A binder at this site has to pair with charged groups, satisfy exposed backbone and cover nonpolar side chains, all within a small area. The target is an Ecp2 effector protein domain-containing protein from Helotiales incertae sedis. Every structure and binding outcome described here is computed, and none is measured.

The target sequence, which may be one domain of the protein: MRFQNIAYAAALTASFVSAIIVPEVPFNGISVQEQADGTTVITSISNPDTAPIISRNLATAKPRSSRNVHASRFAWPDGDCWGYQLDHTGVDEAFNGLMDWVANGGHTLCSGDNGNYYHFINRRGTIVYYCIDVPRRCGNIDINDVRYALGQMDAHCQLYEASWFKWPGSVEIIGKARFGDEICI

The starting minibinder, 67 residues long: NETADLRIQLRVLKERLSLLQEYQRARRAGQAEVSASAGNSEERDEKLKKQMDQLRQMIQSVQRRLQ

Computed backbone of the complex, before any changes:
Amino acid sequence: MRFQNIAYAAALTASFVSAIIVPEVPFNGISVQEQADGTTVITSISNPDTAPIISRNLATAKPRSSRNVHASRFAWPDGDCWGYQLDHTGVDEAFNGLMDWVANGGHTLCSGDNGNYYHFINRRGTIVYYCIDVPRRCGNIDINDVRYALGQMDAHCQLYEASWFKWPGSVEIIGKARFGDEICI
Amino acid sequence: NETADLRIQLRVLKERLSLLQEYQRARRAGQAEVSASAGNSEERDEKLKKQMDQLRQMIQSVQRRLQ
């Protein structure tokens, strides 16, 4: 009786999913929150007055043509290189945009129980992003952290290759990708 | 605006080169904490040199276009 209830309650304590397929949006950064009825609400974190995107099924939220599945080309303990090239101007401008975002002090990003926040700078369909991959945790980055992550990816990947870096022992990821990619894996 | 885009690109390319130079110095001093002291160290050093040369060539190209 009580052991069955414990197992039942443990099965109901739900899962956190940090990975998302990034929808094409005209703003920088999204909140992705799962509702009680199973629908997903996507809102802008940079422009909170923007109308939310509501999806009843993530498989229908974006066309299949906007979704990319990438195999690892090269992995090191703290990151991965995905074997395809991003728009060069998009990468450089989006990294500059992320550095600008943090330049006025460190920024904190926190995950939730049933949702997550993904900060990114979008330039020409390329995104440079920051996310938390564990529930109920916070990260804080500054310009030196952004510089360090870029340097790690450049040292291990091709200069404009889609890639990500995760700090060892941390919950924080910075990466480069494009709309339609699955990120924060 | 192409000129503004090129100025941003130049700034970022110089930053990326500086970061790779710092990474290279740390590796040579034995202070890099990357796990690659094993069999791929020479391959990583060659790759790093190639990437820095690519950045130098890109910087020169952007500088010429800004003149």

The binder meets the target with two helices. On the first, Arg16 forms salt bridges with target Asp92 and Asp154, while Val12, Leu19 and Leu20 rest against the target's helices. On the second, Gln51 hydrogen-bonds to the target's backbone, and Leu55 and Met58 cover target Leu159 in a loop. Each step makes one or more replacements in the working design, meaning the best binder so far.

What happens with Q9N, which shortens a glutamine lying against target Asp92? The variant is predicted to bind more weakly and is set aside. It has no reliable placement on the target, so we can only infer that asparagine may lack the necessary reach.

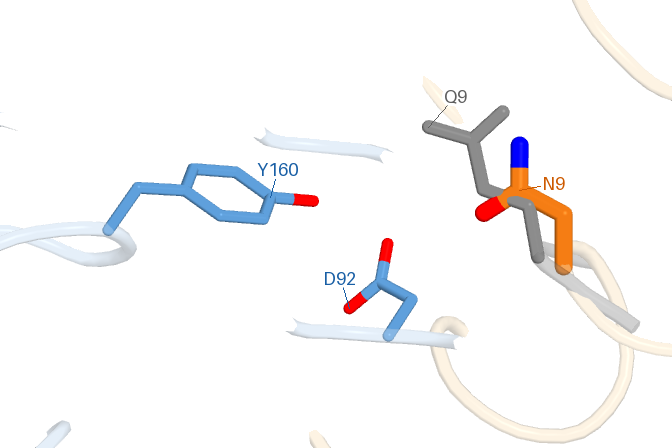
Q9N beside target Asp92 and Tyr160, with the old side chain gray, the new one orange and target residues blue. In every panel, a dashed line is a polar contact in that particular model; a bond that most other predictions lack is treated as absent in the text.

How do R11K, R44E and L48W fare together, given that Arg11 grazes target Asn96, Arg44 grazes target His156 and Leu48 rests on target Ala155? Predicted binding is about the same, and the working design stays. Lys11 hydrogen-bonds to Asn96 and Trp48 to the backbone of Ala155, but Glu44 makes no lasting contact and binder Leu20 leaves target Asp154. These changes may cancel.

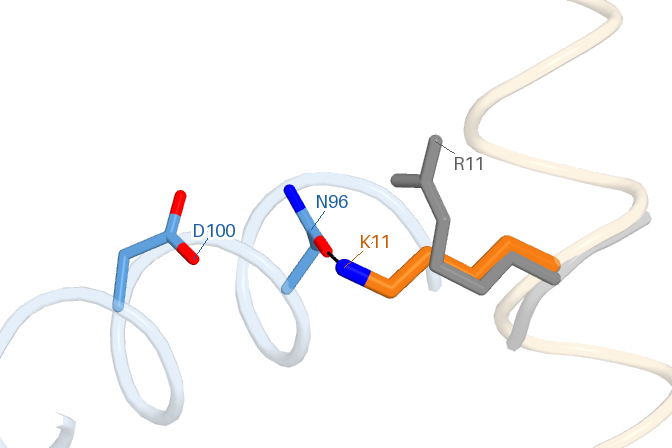
R11K with target Asn96 and Asp100.

Leu19 lies against target Arg147, while Ser35 and Arg44 only brush target Pro77 and His156, respectively. What follows from L19Q, S35D and R44P? The predicted loss is large, and the set is dropped. No dependable complex emerges. Proline may disrupt the second helix, and glutamine may pack less well than leucine, but their effects cannot be separated.

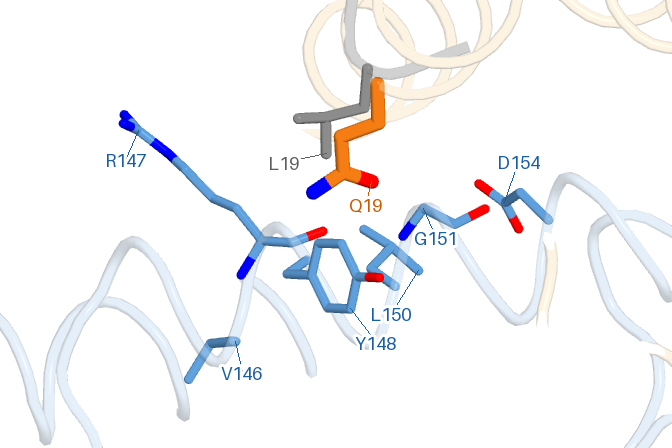
L19Q laid onto the earlier design's pose, near target Arg147, Leu150 and Gly151.

What about R44Q alone, removing the charge from the residue that skims target His156? This variant is predicted to bind more tightly and becomes the working design. Gln44 makes only glancing contact with target Ala155 and His156, which does not explain the gain.

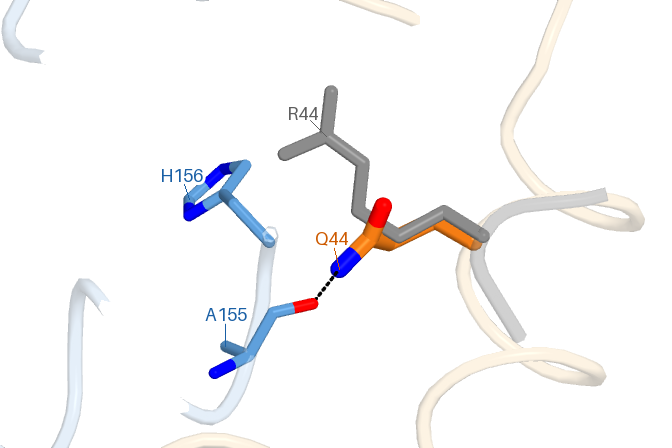
R44Q beside target Ala155 and His156.

Val12 sits on target Asp92 and Asn96, and Leu20 on target Asp154 and Ala155. Gln51 touches target Leu159 and hydrogen-bonds to the backbone of target Asp154 and Cys157. How does the site respond to V12H, L20W and Q51R? The combination underperforms badly in silico and is discarded. Its placement is uncertain, though enlarging three interface side chains plausibly causes crowding.

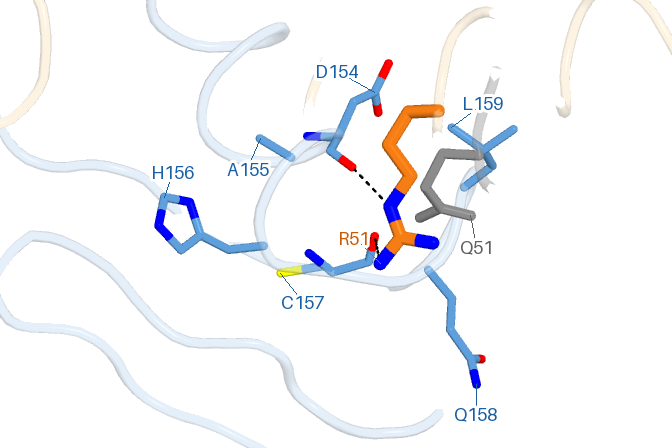
Q51R beside the target stretch from Asp154 to Leu159.

Lys14 has no stable partner, Tyr23 rests on target Ala155 and His156, and Gln44 brushes the same pair. What do K14Q, Y23F and Q44R do? They are predicted to weaken binding greatly, so none is kept. Phe23 retains Ala155 but loses His156, while Gln14 and Arg44 hold no contact. Binder Leu48 also leaves Ala155, although binder Ile8 gains target Glu93. Undoing R44Q probably contributes, and losing the tyrosine hydroxyl may add to the cost.

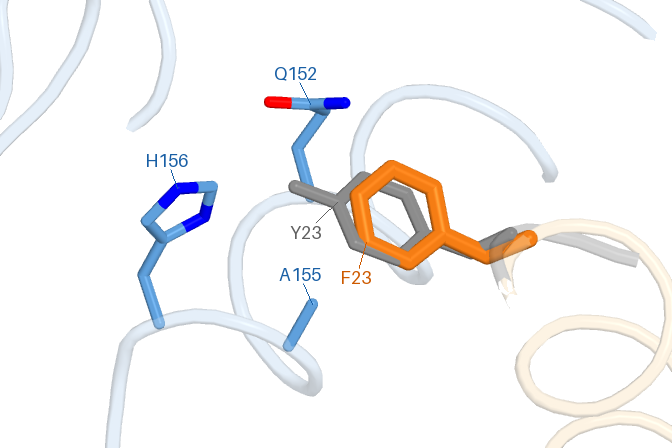
Y23F with target Gln152, Ala155 and His156.

Does K47R matter, where the lysine leans on target His156 and hydrogen-bonds to its backbone? Predicted binding hardly moves, and lysine stays. Arg47 still leans on His156 but lacks the hydrogen bond, and binder Glu15 loses its packing against target Arg147. That backbone bond seems to contribute little.

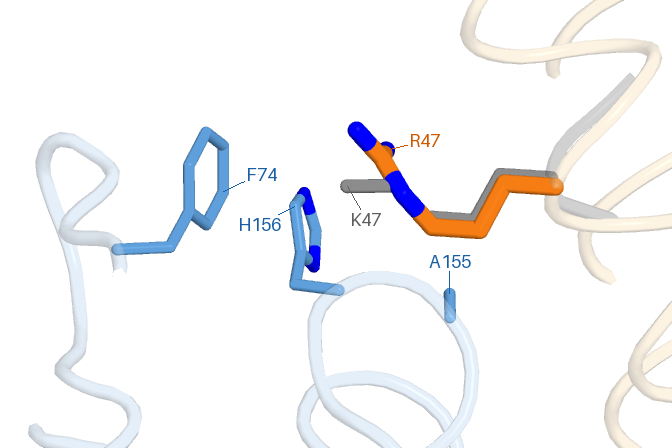
K47R near target Phe74, Ala155 and His156.

Leu19 now covers target Arg147 and Leu150, Leu20 covers target Asp154 and Ala155, and Gln51 holds the target backbone. Where do L19E, L20Y and Q51K lead? The variant is predicted to bind far more weakly and is left behind. With no trustworthy pose, the cause is uncertain, but new charges at positions 19 and 51 may be costly to bury, and tyrosine may be too bulky at 20.

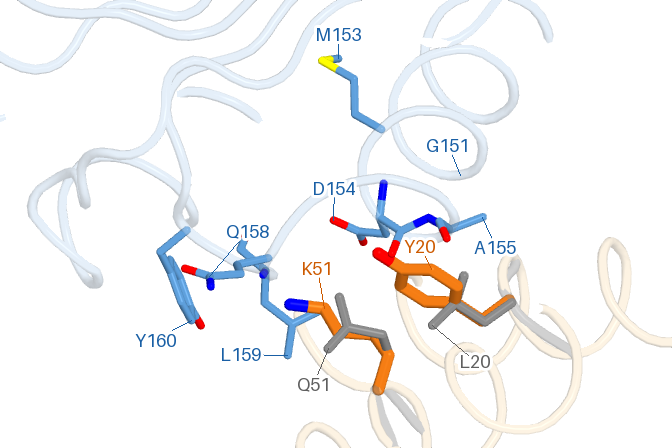
L20Y and Q51K laid onto the earlier design's pose, near target Asp154, Ala155 and Leu159.

What if Q51N shortens the amide side chain that bonds to the backbone of target Asp154 and Cys157? The result is a predicted gain, and Asn51 joins the working design. It keeps those hydrogen bonds and the packing on target Leu159, so the contacts alone offer no explanation. A shorter side chain may give up less freedom when it settles into the same interactions.

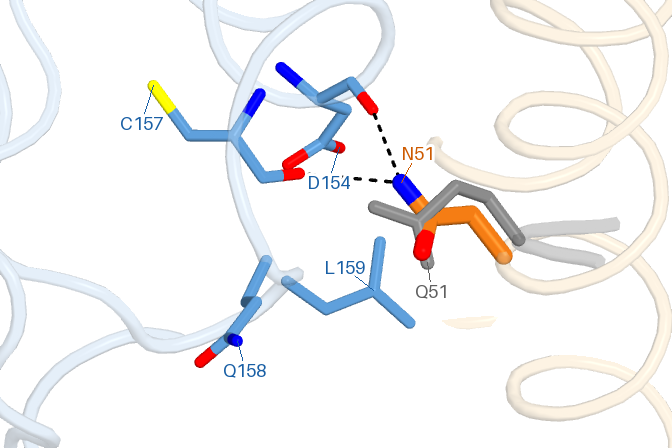
Q51N with target Asp154, Cys157, Gln158 and Leu159.

Gly39 lies in the binder's loop, with no lasting hold on the target. What does G39M change? The prediction is essentially level, so glycine remains. Methionine finds no partner either, probably because this position is too far from the interface.

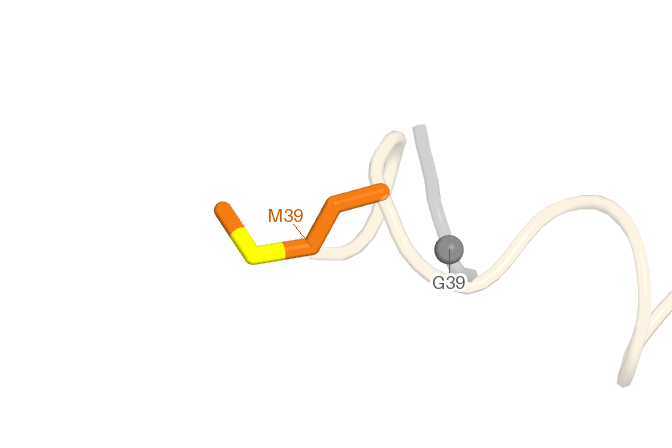
G39M with the old binder laid onto the new pose and no target residue close enough to draw.

Thr3 has no steady partner, Asp5 sits near the like charge of target Glu93, and Leu13 grazes target Asp92 and Tyr160. How do T3I, D5E and L13I compare? They roughly tie with the working design in silico and are not adopted. Each new residue behaves like the old one, and Glu5 presumably preserves any repulsion from Glu93.

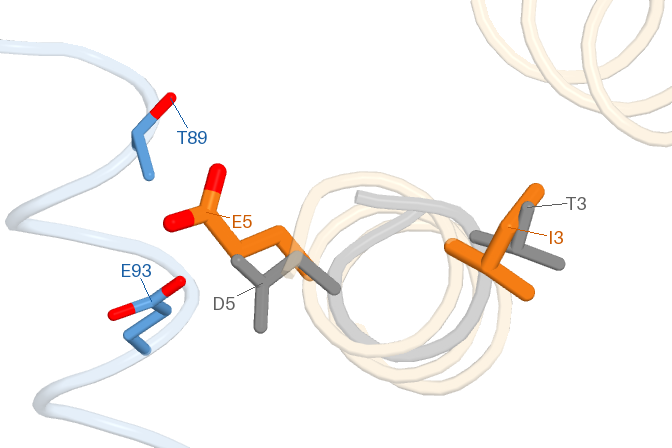
D5E and T3I with target Thr89 and Glu93.

Gln9 by now only brushes target Asp92, Glu15 packs and forms a salt bridge with target Arg147, and Ala36 has no stable contact. What comes of Q9R, E15I and A36G? The trio is predicted to strengthen binding, and all three are carried forward. Arg9 lies along target His88, Thr89 and Asp92, forms a salt bridge with Asp92 and hydrogen-bonds to target Tyr160. Ile15 trades the old salt bridge for nonpolar contact with target Met99, while Gly36 stays unengaged. Both the new charge pairing and the new packing may help, though this step isolates neither.

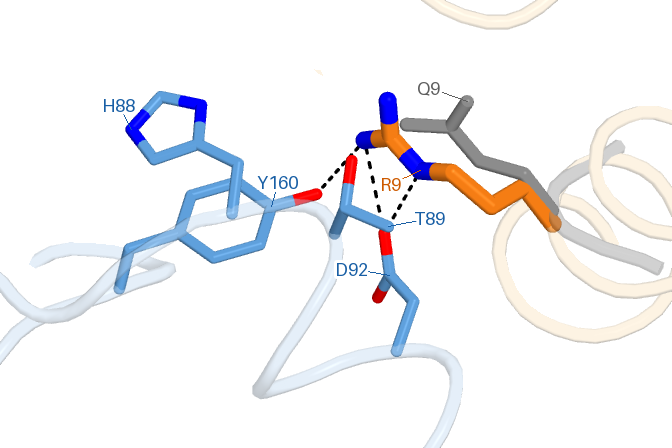
Q9R with target His88, Thr89, Asp92 and Tyr160.

Arg9 and Arg16 now share target Asp92 and Tyr160, with Arg16 also reaching target Leu150, Asp154 and the Leu159 backbone. Leu48 touches target Ala155. What is the effect of R9V, R16I and L48W? A large predicted loss follows, and the working design stands. The variant finds no convincing pose. Since Trp48 appeared earlier in a neutral combination, suspicion falls on losing the arginines, whose salt bridges valine and isoleucine cannot supply.

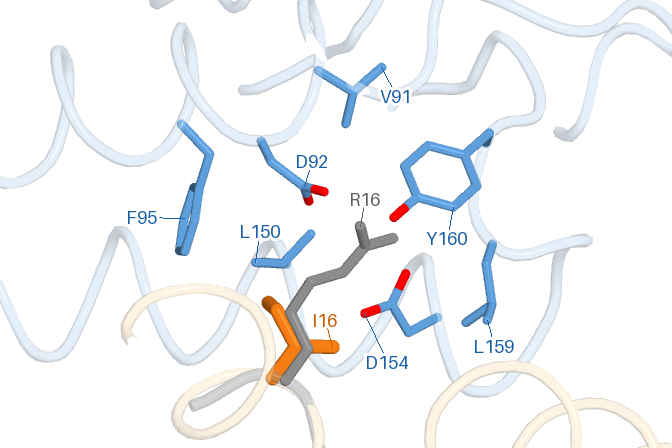
R16I laid onto the earlier design's pose, among target Asp92, Leu150, Asp154, Leu159 and Tyr160.

How do L20N, K47R and M58S turn out, when Leu20 rests on target Asp154 and Ala155, Lys47 on target His156 and Met58 on target Tyr160? The variant underperforms in silico and is dropped. Asn20 hydrogen-bonds to Asp154, and Arg47 bonds to the backbone of Ala155 and His156 while also touching target Cys157. Ser58 loses contact, however, and binder Arg9, Tyr23 and Gln44 lose hydrogen bonds. The new polar contacts apparently do not repay these losses and the missing nonpolar cover.

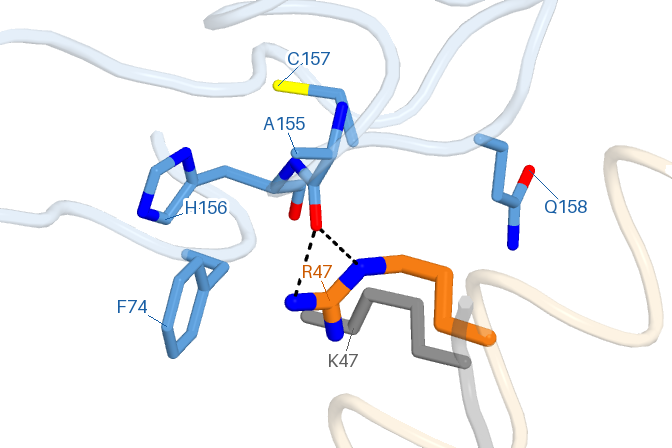
K47R with target Phe74, Ala155, His156, Cys157 and Gln158.

Ile15 lies against target Met99, so what does I15N do? It is predicted to weaken binding, and isoleucine is retained. Asn15 merely skims target Arg147, and binder Arg9 loses its hydrogen bond to target Tyr160. This lone replacement suggests that position 15 benefits from a nonpolar side chain beside the methionine.

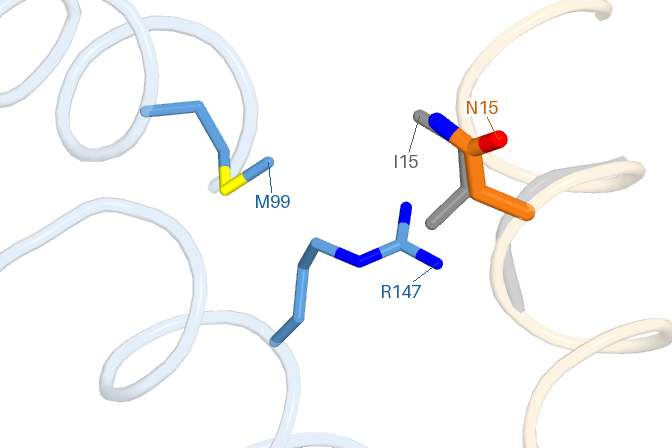
I15N with target Met99 and Arg147.

What happens when K47S shortens the lysine that touches target His156 and bonds to its backbone? Predicted binding is much as before, and the working design is unchanged. Ser47 makes no sustained contact, binder Tyr23 loses its hydrogen bond to His156, and binder Arg16 now lies near the like charge of target Lys176. The lysine's contacts at position 47 appear dispensable.

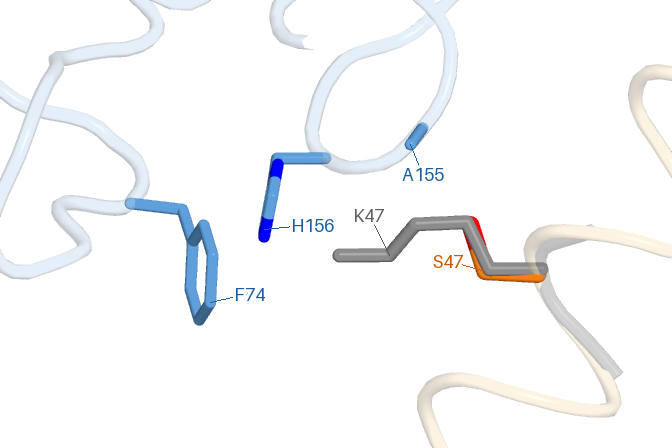
K47S near target Phe74, Ala155 and His156.

With Asp5 near target Glu93, Leu20 on target Asp154 and Ala155, and Lys47 on target His156, how do D5E, L20V and K47R fare? There is no clear predicted difference, and none is adopted. Glu5 still faces a like charge, Val20 keeps only Asp154, and Arg47 touches target His156 and Cys157 near the positive target Arg73. Binder Arg16 shifts its packing from target Tyr160 to Leu159. A smaller nonpolar residue seems tolerable at position 20, at least in this company.

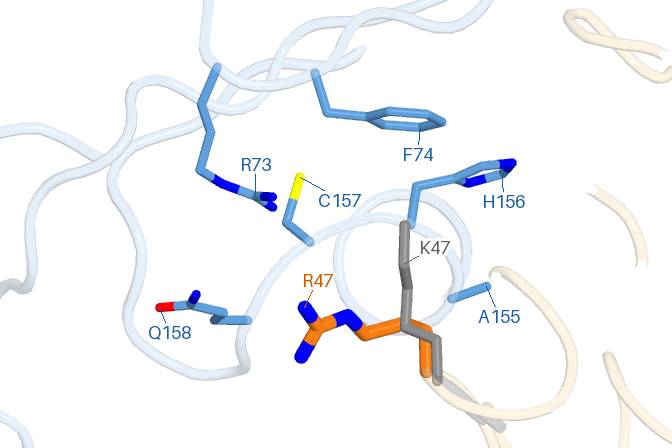
K47R with target Arg73, Phe74, His156 and Cys157.

Gln44 at this point hydrogen-bonds to the backbone of target Ala155. What does Q44L bring? The two designs are about even in silico, so glutamine stays. Leu44 lies against target His156 instead, suggesting that modest packing can stand in for the hydrogen bond.

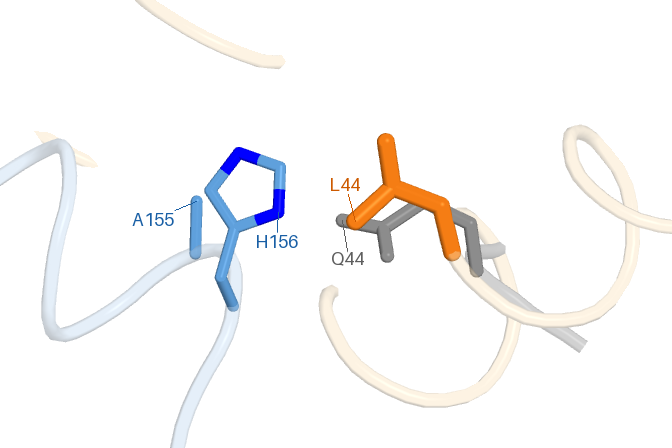
Q44L beside target Ala155 and His156.

The best design overall carries Q9R, E15I, A36G, R44Q and Q51N. It is predicted to bind far more tightly than the starting design, and its interface is modelled with confidence.

Its sequence: NETADLRIRLRVLKIRLSLLQEYQRARRAGQAEVSGSAGNSEEQDEKLKKNMDQLRQMIQSVQRRLQ

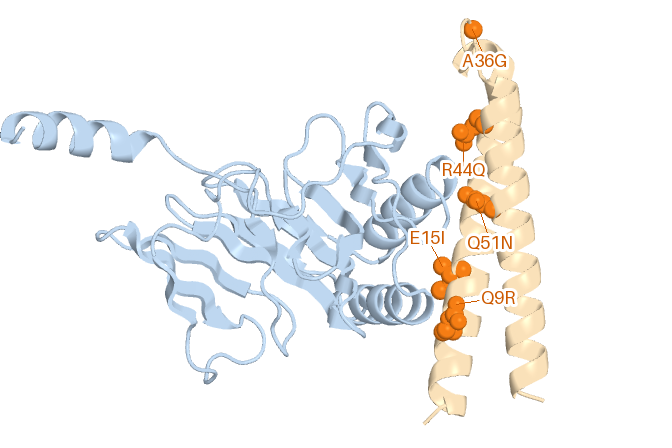
The whole final complex, with the target pale blue, the binder pale orange and side chains that differ from the start as orange spheres.

On the binder's first helix, the predictions favor arginines at positions 9 and 16, both engaging target Asp92 and Tyr160, with Arg16 also pairing with target Asp154. Around them they favor nonpolar side chains of moderate size: Val12 against target Phe95 and Asn96, Ile15 against target Met99, and Leu19 and Leu20 along the target helix from Arg147 to Ala155. Binder Tyr23 adds a hydrogen bond to target His156.

On the second helix, they favor a short, neutral amide at position 51 for the backbone of target Asp154 and Cys157, with Leu55 and Met58 covering target Leu159 and Tyr160. Position 44 accepts glutamine or leucine in preference to arginine, and position 47 is permissive.

The predictions argue against asparagine at binder positions 9 and 15. Less directly, because these replacements came in groups, they also discourage removing the paired arginines, adding bulk at 12 and 20, placing polar residues at 19, 20 or 58, removing the hydroxyl at 23, putting a positive charge at 51 or introducing proline into the second helix.